# Side-chain replacements in a minibinder against ToxS

The target is ToxS, a transmembrane regulatory protein that partners ToxR in Vibrio bacteria. The site of interest combines a largely hydrophobic helix face with neighbouring strands and polar loops.

Target sequence: MQNRHIAMGILLLSLLLSSWLYWGSDFKLEQVLTSREWQSKMVSLIKTNSNRPAMGPLSRVDVTSNVKYLPNGTYLRVSIVKLFSDDNSAESVINISEFGEWDISDNYLLVTPVEFKDISSNQSKDFTDEQLQLITQLFKMDAQQSRRVDIVNERTILFTSLSHGSTVLFSNS

Starting binder, 66 residues forming two helices: SEEEEIAILMKMITILNKIIVITFKELKRASKQPPSEEIEKLKEILKMIIDISSDIKEKAIQIILN

A model of the two together, with the target as the first chain:
């Protein structure tokens, strides 16, 4: 007798739940991103193509970053870029502090930097000041980009690229 | 000219970063609607542009430091 009202209620609830899940997925990602400070470490080995040797002294790049995404849509990130050469064990270090804005849509994070502060320290003469300045500029340009973001758990997220693999961010807090 | 090649690559990255922003904003606007083929096309375009930009950055790094 009242089954039509119950059926209409179930249908309406299903529509509301489906709508919430569709638009609410970004909300969960925002909550996880802003809940804690995230760390990443990336090591890239400079490999020549198979047909030629390495053309310069650089053999390895280590990037360590800490980032905090704030609920007001801004972020703070501190990155340490270490450049290593094959010819000796000396390293060049670039410290980059950045402030900017972030946004999320459909598991894509957009990051738009507003301000950078950077200090380089060259304890080796393997890299010229011009090389370090250009690399610093490229890392600043890399900060403005988009990445697909996937939550693994509350302390681990992935930034994914099709051809460059995934970067894991984790929390120590 | 190695310096000219680096300048061209950096200009390409700048343009691609602008296209990334535009594509993301369009994806965000389209995502306020129910799932559609347009949204999937925008995601595919965004993935492709991000990948191309990363390839260009790696090439530029190799030229600058090698």
């Amino acid at each position: 007798m009242q089954n039509r009202h119950i059926a209409m209620g179930i249908l309406l609830l299903s529509l509301l739940l489906s709508s919430w899940l569709y638009w609410g997925s970004d909300f969960k990602l925002e909550q996880v991103l802003t809940s804690r400070e995230w760390q990443s470490k990336m090591v890239s080995l400079i490999k020549t193509n198979s047909n030629r040797p390495a053309m310069g002294p650089l053999s390895r790049v280590d990037v360590t970053s800490n980032v905090k995404y704030l609920p007001n849509g801004t972020y703070l990130r501190v990155s340490i870029v270490k450049l290593f050469s094959d010819d000796n064990s000396a390293e060049s270090v670039i410290n980059i502090s950045e402030f900017g804005e972030w946004d999320i849509s459909d598991n894509y994070l957009l990051v738009t930097p507003v301000e950078f502060k950077d200090i380089s320290s060259n304890q080796s003469k393997d890299f010229t000041d011009e090389q370090l300045q250009l690399i610093t500029q490229l890392f600043k340009m890399d900060a403005q980009q988009s990445r697909r973001v996937d939550i693994v758990n509350e302390r681990t997220i992935l930034f994914t690229s099709l051809s460059h693999g995934s970067t894991v961010l984790f929390s120590n807090s | 000219s190695e310096e000219e090649e680096i300048a061209i690559l950096m200009k390409m990255i700048t343009i691609l970063n602008k296209i990334i922003v535009i594509t993301f904003k369009e994806l965000k606007r389209a995502s306020k609607q129910p799932p559609s083929e347009e949204i999937e096309k925008l995601k595919e375009i965004l993935k492709m542009i991000i990948d191309i930009s990363s390839d260009i950055k790696e090439k530029a790094i190799q030229i600058i430091l090698n």

Every structure and binding verdict here is computed, not measured. In the starting model, both binder helices meet the target helix bearing L138, M141 and D142. Binder helix 1 also crosses the strands around target D103 and Y108, while helix 2 runs past the target's L162–H164 loop. Each mutant carries one replacement in the binder and is compared with the baseline, the best design so far.

## A60→L

A60, in binder helix 2, rests against target L138. Is complex formation favoured or disfavoured by A60→L?

Neither: predicted formation is about the same, and alanine stays. Leucine meets the same L138 and finds no further partner, so its extra bulk seems to add little.

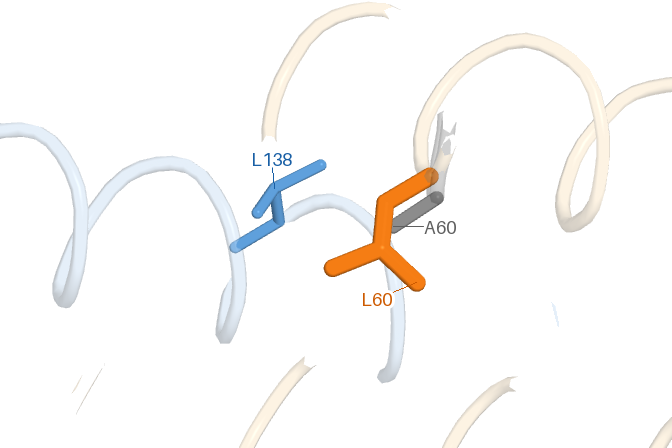
A60→L beside target L138, with the old side chain gray, the new one orange and target residues blue. These views use one predicted model apiece and draw its polar contacts as dashes; the text counts only contacts that most of the models share.

## K28→S

K28, in helix 1, lies against target D103 and S105 and forms a salt bridge with D103. Would K28→S be a gain or a loss for binding?

A predicted loss. Serine only grazes S105. Short and uncharged, it cannot pair with D103 as lysine does, which probably explains the drop.

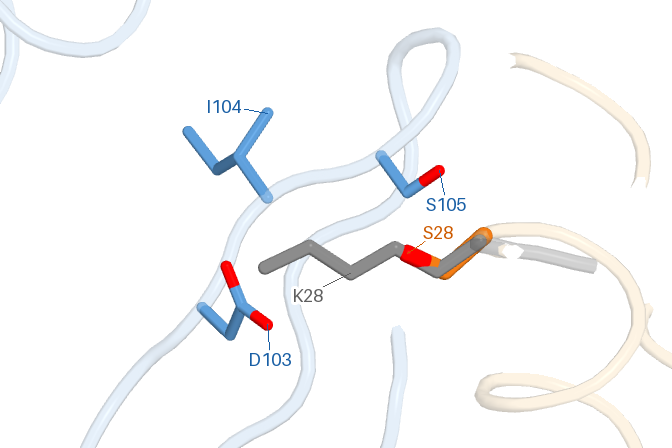
K28→S with target D103, I104 and S105.

## F24→I

F24, in helix 1, nestles among target strand residues D103, I104, S105, Y108 and L110. Does the F24→I mutant retain, exceed or fall short of the baseline's binding?

It is predicted to fall far short. The mutant cannot be placed reliably on the target, so its contacts are unknown. A smaller, branched side chain may be unable to cover the patch that suits the flat ring.

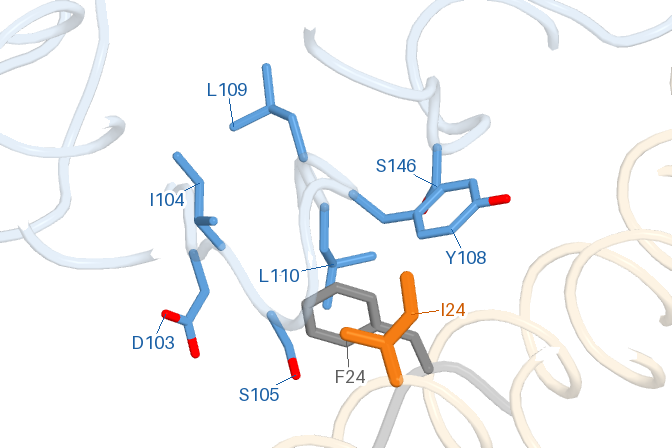
F24→I among target D103–S105, Y108–L110 and S146.

## K57→S

K57, in helix 2, makes a salt bridge with target D142. Where does the K57→S mutant stand relative to the baseline?

Behind it in predicted binding. Serine hydrogen-bonds to D142, likely a poor substitute for a charge pair. Binder S54 and D55 gain hydrogen bonds to the target loop, but binder I20 leaves target S146 and binder K47 leaves target Y108.

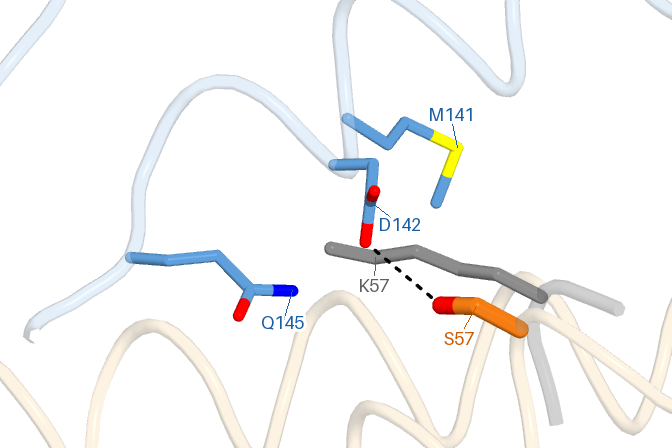
K57→S near target M141, D142 and Q145.

## K28→T

Binder K28 reaches across target S105 to pair with the negative charge of D103. Does K28→T damage binding?

It does; modelled binding suffers. Threonine hydrogen-bonds to S105, but the salt bridge is gone, as is the bond from binder S31 to target D106. Together with the serine result, this suggests that a small hydroxyl side chain cannot replace lysine's reach and charge.

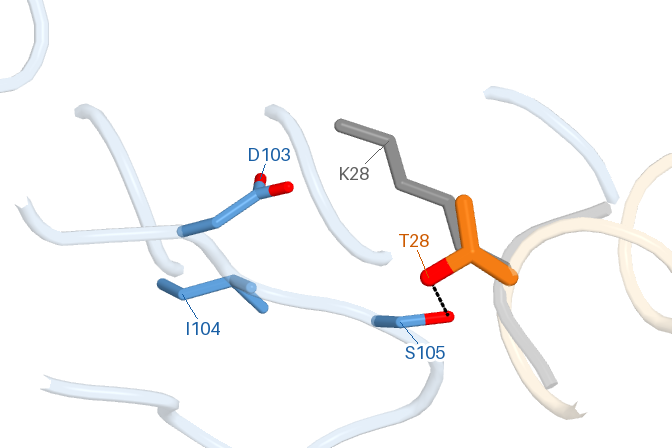
K28→T against target D103, I104 and S105.

## Q33→V

Q33, in the loop between the binder's helices, hydrogen-bonds through its backbone to target Y22. Should Q33→V be considered a gain-of-binding replacement?

No, the predicted effect is neutral, and glutamine stays. Valine keeps the bond to Y22, presumably because a backbone contact depends little on the side chain.

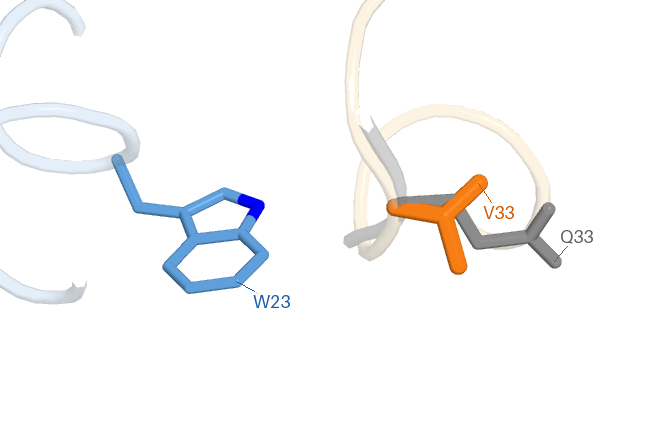
Q33→V beside target W23.

## I61→K

I61, late in helix 2, touches target I135. Does I61→K favour or disfavour complex formation?

Formation is predicted to be favoured, and this mutant becomes the baseline. Lysine hydrogen-bonds to target S44 and lies along target I46 and V61, while binder N66 picks up target T48. Binder E58 gives up its hydrogen bond to target H164. Lysine may suit this spot because its hydrocarbon stem can cover nonpolar residues while its amine reaches a polar one.

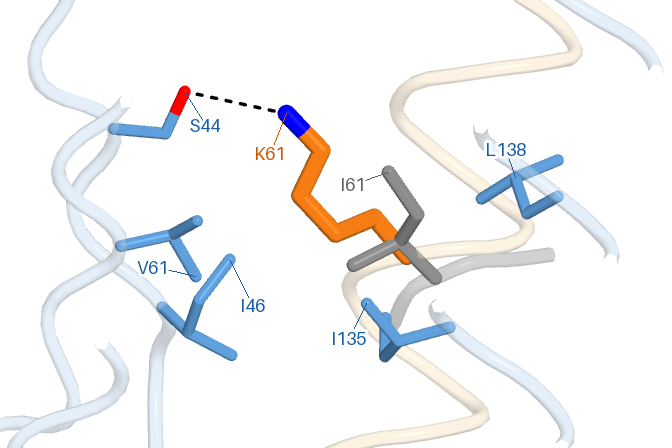
I61→K with target S44, I46, V61, I135 and L138.

## E58→D

In the baseline carrying K61, helix 2 residue E58 only brushes target S44. Would shortening it through E58→D bring a gain or a loss?

A loss, by prediction. Aspartate gains a hydrogen bond to target H164, yet binder K61 loses its bond to S44 and binder Q62 leaves target I46. The cost may lie in these disturbed neighbours.

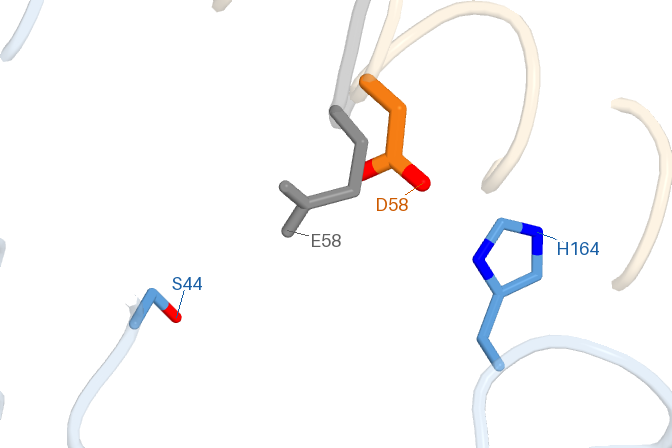
E58→D with target S44 and H164.

## L65→I

L65, at the end of helix 2, sits among hydrophobic target residues I46, L83, F127 and I135. Does L65→I match, surpass or fall below the baseline?

Its computed binding falls below. Isoleucine keeps I46 and meets target M55 but leaves the rest of the cluster, and the salt bridge with target D142 passes from binder K57 to K61. Branching next to the backbone probably fits this cluster less well.

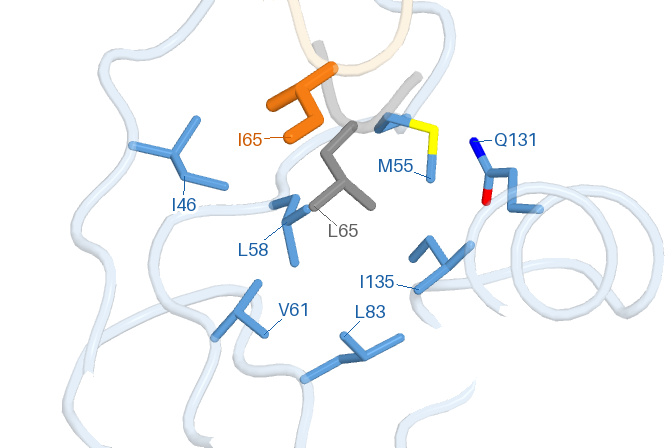
L65→I amid target residues including I46, M55, L83 and I135.

## D51→T

D51, midway along helix 2, hydrogen-bonds to target S161 and the backbone of L162, and presses against L162 and S163. Where does D51→T place the binder relative to the baseline?

Far behind in predicted binding. Threonine hardly reaches the loop, and the binder shifts, breaking contacts as distant as that of binder N17 with the backbone of target M141. The carboxylate's hydrogen bonds appear to hold the whole binder in register.

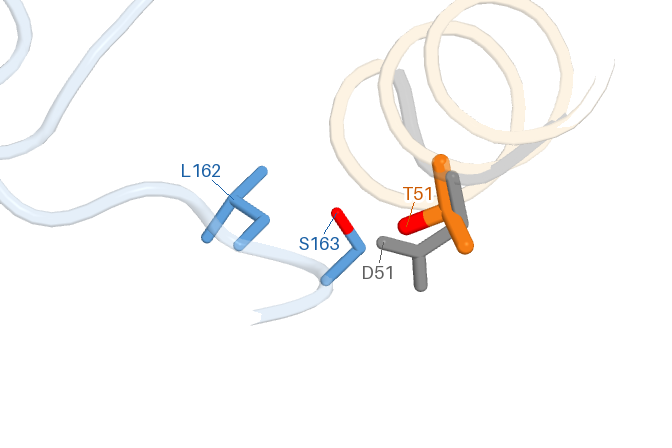
D51→T near target L162 and S163, with the old binder laid onto the new pose.

## Q62→L

Q62, in helix 2, leans on target I46. Is Q62→L harmful to binding?

It is; predicted binding weakens. Although more hydrophobic, leucine finds no lasting contact, and binder K61 loses its bond to target S44. Its shorter, branched shape may not reach I46 as glutamine does.

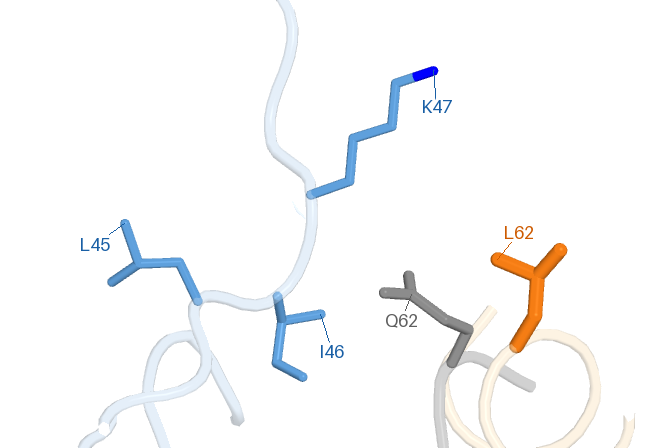
Q62→L beside target L45, I46 and K47.

## D55→T

D55, in helix 2, lies against target H164 and hydrogen-bonds to it through both side chain and backbone. Does D55→T count as a gain-of-binding replacement?

No, it is predicted to lose binding. Threonine merely skims target S163 and H164, and binder K61 and Q62 let go of target S44 and I46, respectively. Aspartate probably helps secure helix 2 to this loop.

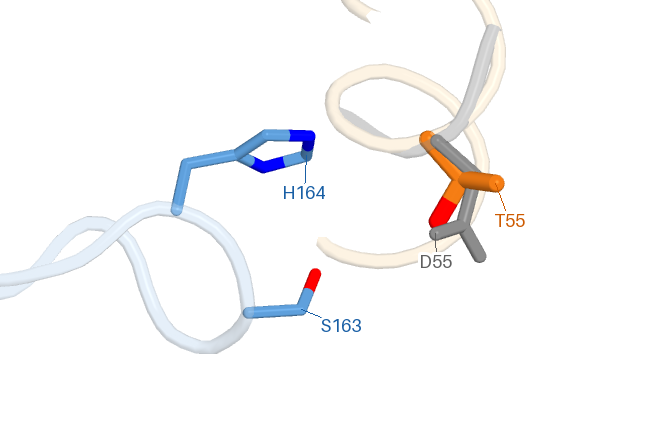
D55→T near target S163 and H164, with the old binder superimposed on the new pose.

## D51→I

Binder D51 ties helix 2 to target S161 and the L162 backbone through hydrogen bonds. Is the complex more or less favoured with D51→I?

Much less favoured, in the prediction. Isoleucine does lie against target L162 and S163, but its side chain cannot hydrogen-bond, and the binder shifts again. Both replacements here point to a need for the carboxylate, though their shared β-branching could also strain the helix.

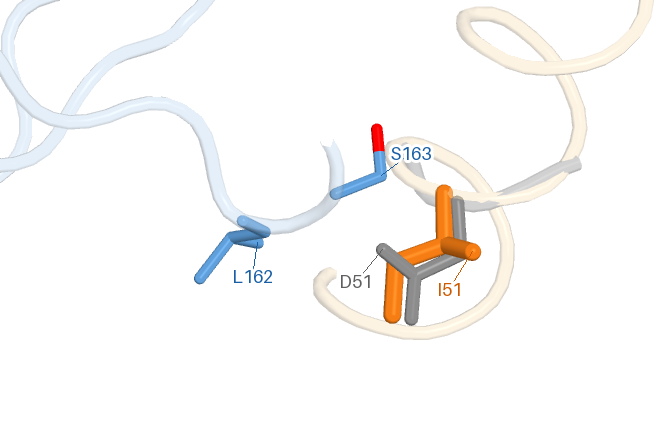
D51→I near target L162 and S163, with the old binder overlaid on the new pose.

## F24→L

The ring of binder F24 covers the strand patch that includes target I104, Y108 and L110. Would binding gain or lose from F24→L?

It is predicted to lose heavily, and no trustworthy arrangement of the complex emerges. Leucine suits helices well yet fares like isoleucine, which suggests that the patch needs the ring's size and flatness as well as hydrophobicity.

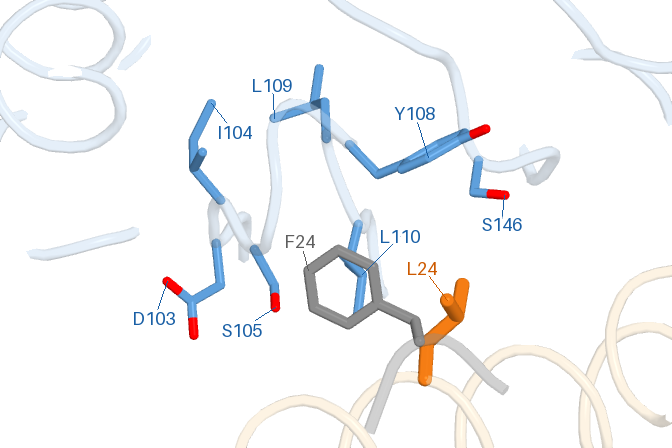
F24→L among target D103–S105, Y108–L110 and S146.

## I13→T

I13, in helix 1, makes a nonpolar contact with target M141. Does the I13→T mutant keep, exceed or fall short of the baseline's binding?

It falls short in the model. Threonine scarcely meets M141, binder N17 loses its bond to that residue's backbone, and binder M10 leaves target L138. A smaller, more polar side chain is likely a poor partner for methionine.

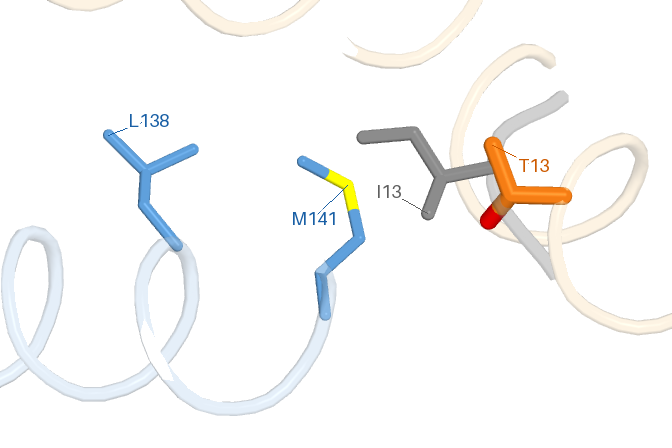
I13→T beside target L138 and M141.

## Q62→M

Binder Q62 contacts target I46, as do its neighbours K61 and L65. Does Q62→M put the design ahead of, behind or level with the baseline?

Behind, in computed binding. Methionine makes no steady contact, and binder K61, L65 and N66 lose their holds on target S44, I46 and T48, respectively. Methionine is long and unbranched, so reach alone cannot explain both mutants; glutamine's polar amide may matter, though the contacts do not show how.

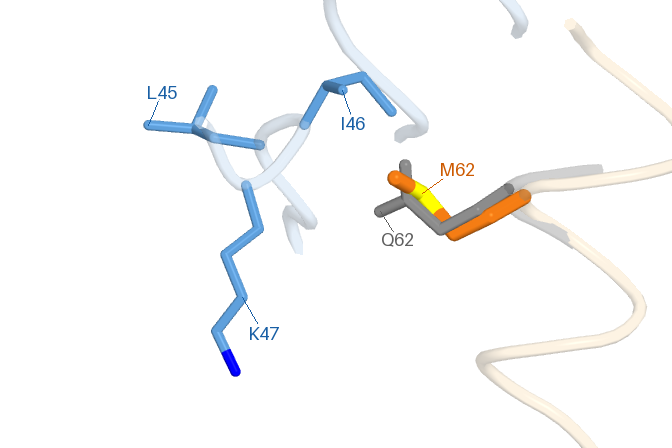
Q62→M beside target L45, I46 and K47.

## T23→S

T23, next to F24 in binder helix 1, has no persistent contact with the target. Does T23→S damage binding?

It doesn't; predicted binding improves greatly, and this mutant, still carrying K61, becomes the baseline. Serine has no steady target partner either, but the binder settles into a different pose. Binder E2 now meets target R52 and P53 and hydrogen-bonds to the backbone of A54, while binder L46 and K47 leave target Y108 and L162, respectively. Removing a methyl group may alter how the helices sit together, but local contacts do not explain the gain.

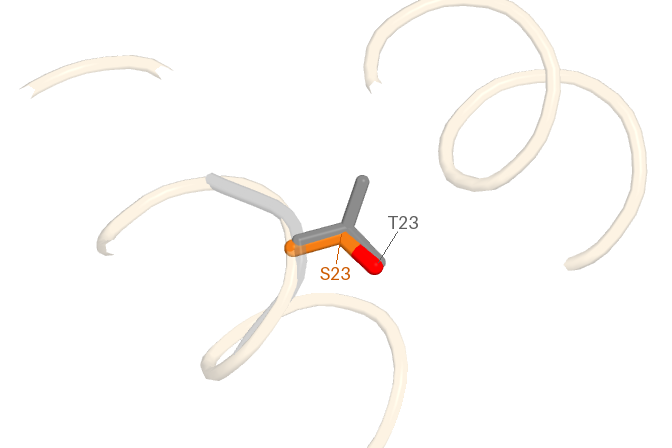
T23→S, with no target residue close enough to be drawn.

## L65→V

In the shifted pose, binder L65 touches target I46 and L138. Should L65→V be called a gain-of-binding replacement?

No, modelled binding is about level, and leucine stays. Valine keeps I46 and exchanges L138 for target M55. Isoleucine made the same contacts at a cost earlier; perhaps there is less to lose now that L65 has already left target L83, F127 and I135.

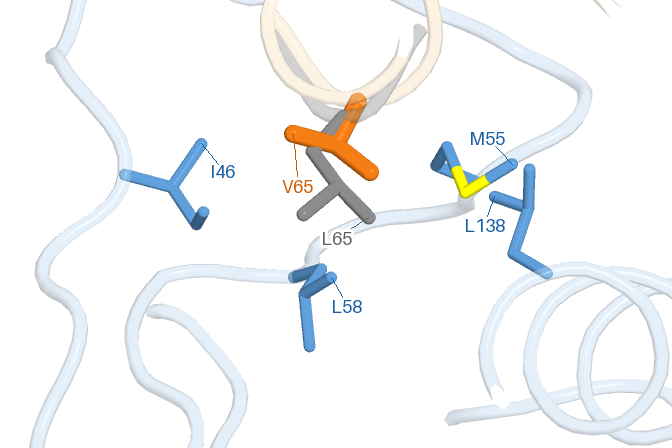
L65→V with target I46, M55, L58 and L138.

## The final design

The best design overall carries I61→K and T23→S. It is predicted to bind far better than the start, and its interface is modelled with confidence.

Final sequence: SEEEEIAILMKMITILNKIIVISFKELKRASKQPPSEEIEKLKEILKMIIDISSDIKEKAKQIILN

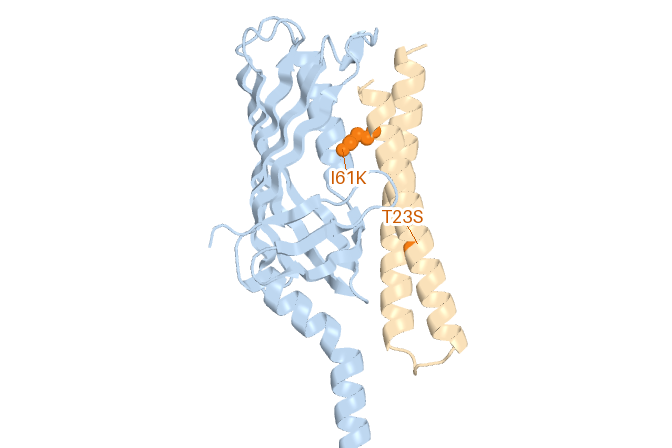
The final complex, with the target pale blue, the binder pale orange and the side chains from T23→S and I61→K as orange spheres.

## What ToxS wants from a binder

On binder helix 1, the predictions favour an aromatic F24 against the target's strands, a long, positive K28 beside target D103, and a hydrophobic I13 on target M141. On helix 2, they favour aspartates at 51 and 55 near the target's L162–H164 loop, glutamate over aspartate at 58, glutamine at 62, and lysines at 57 and 61. Partners depend on the pose: in the final model, binder D51 hydrogen-bonds to target Y108, binder K57 bonds to the backbone of target Q144, and binder K61 supplies the salt bridge to target D142. Serine is favoured at binder position 23, apparently for an indirect effect on the pose.

The largest predicted losses come from exchanging binder F24 for leucine or isoleucine, or D51 for threonine or isoleucine. The predictions also discourage small hydroxyl side chains at 13, 28, 55 and 57, and hydrophobic ones at 62. Binder positions 33 and 60 tolerate the replacements tried, while leucine remains a sound choice at 65, where tolerance seems to depend on the pose.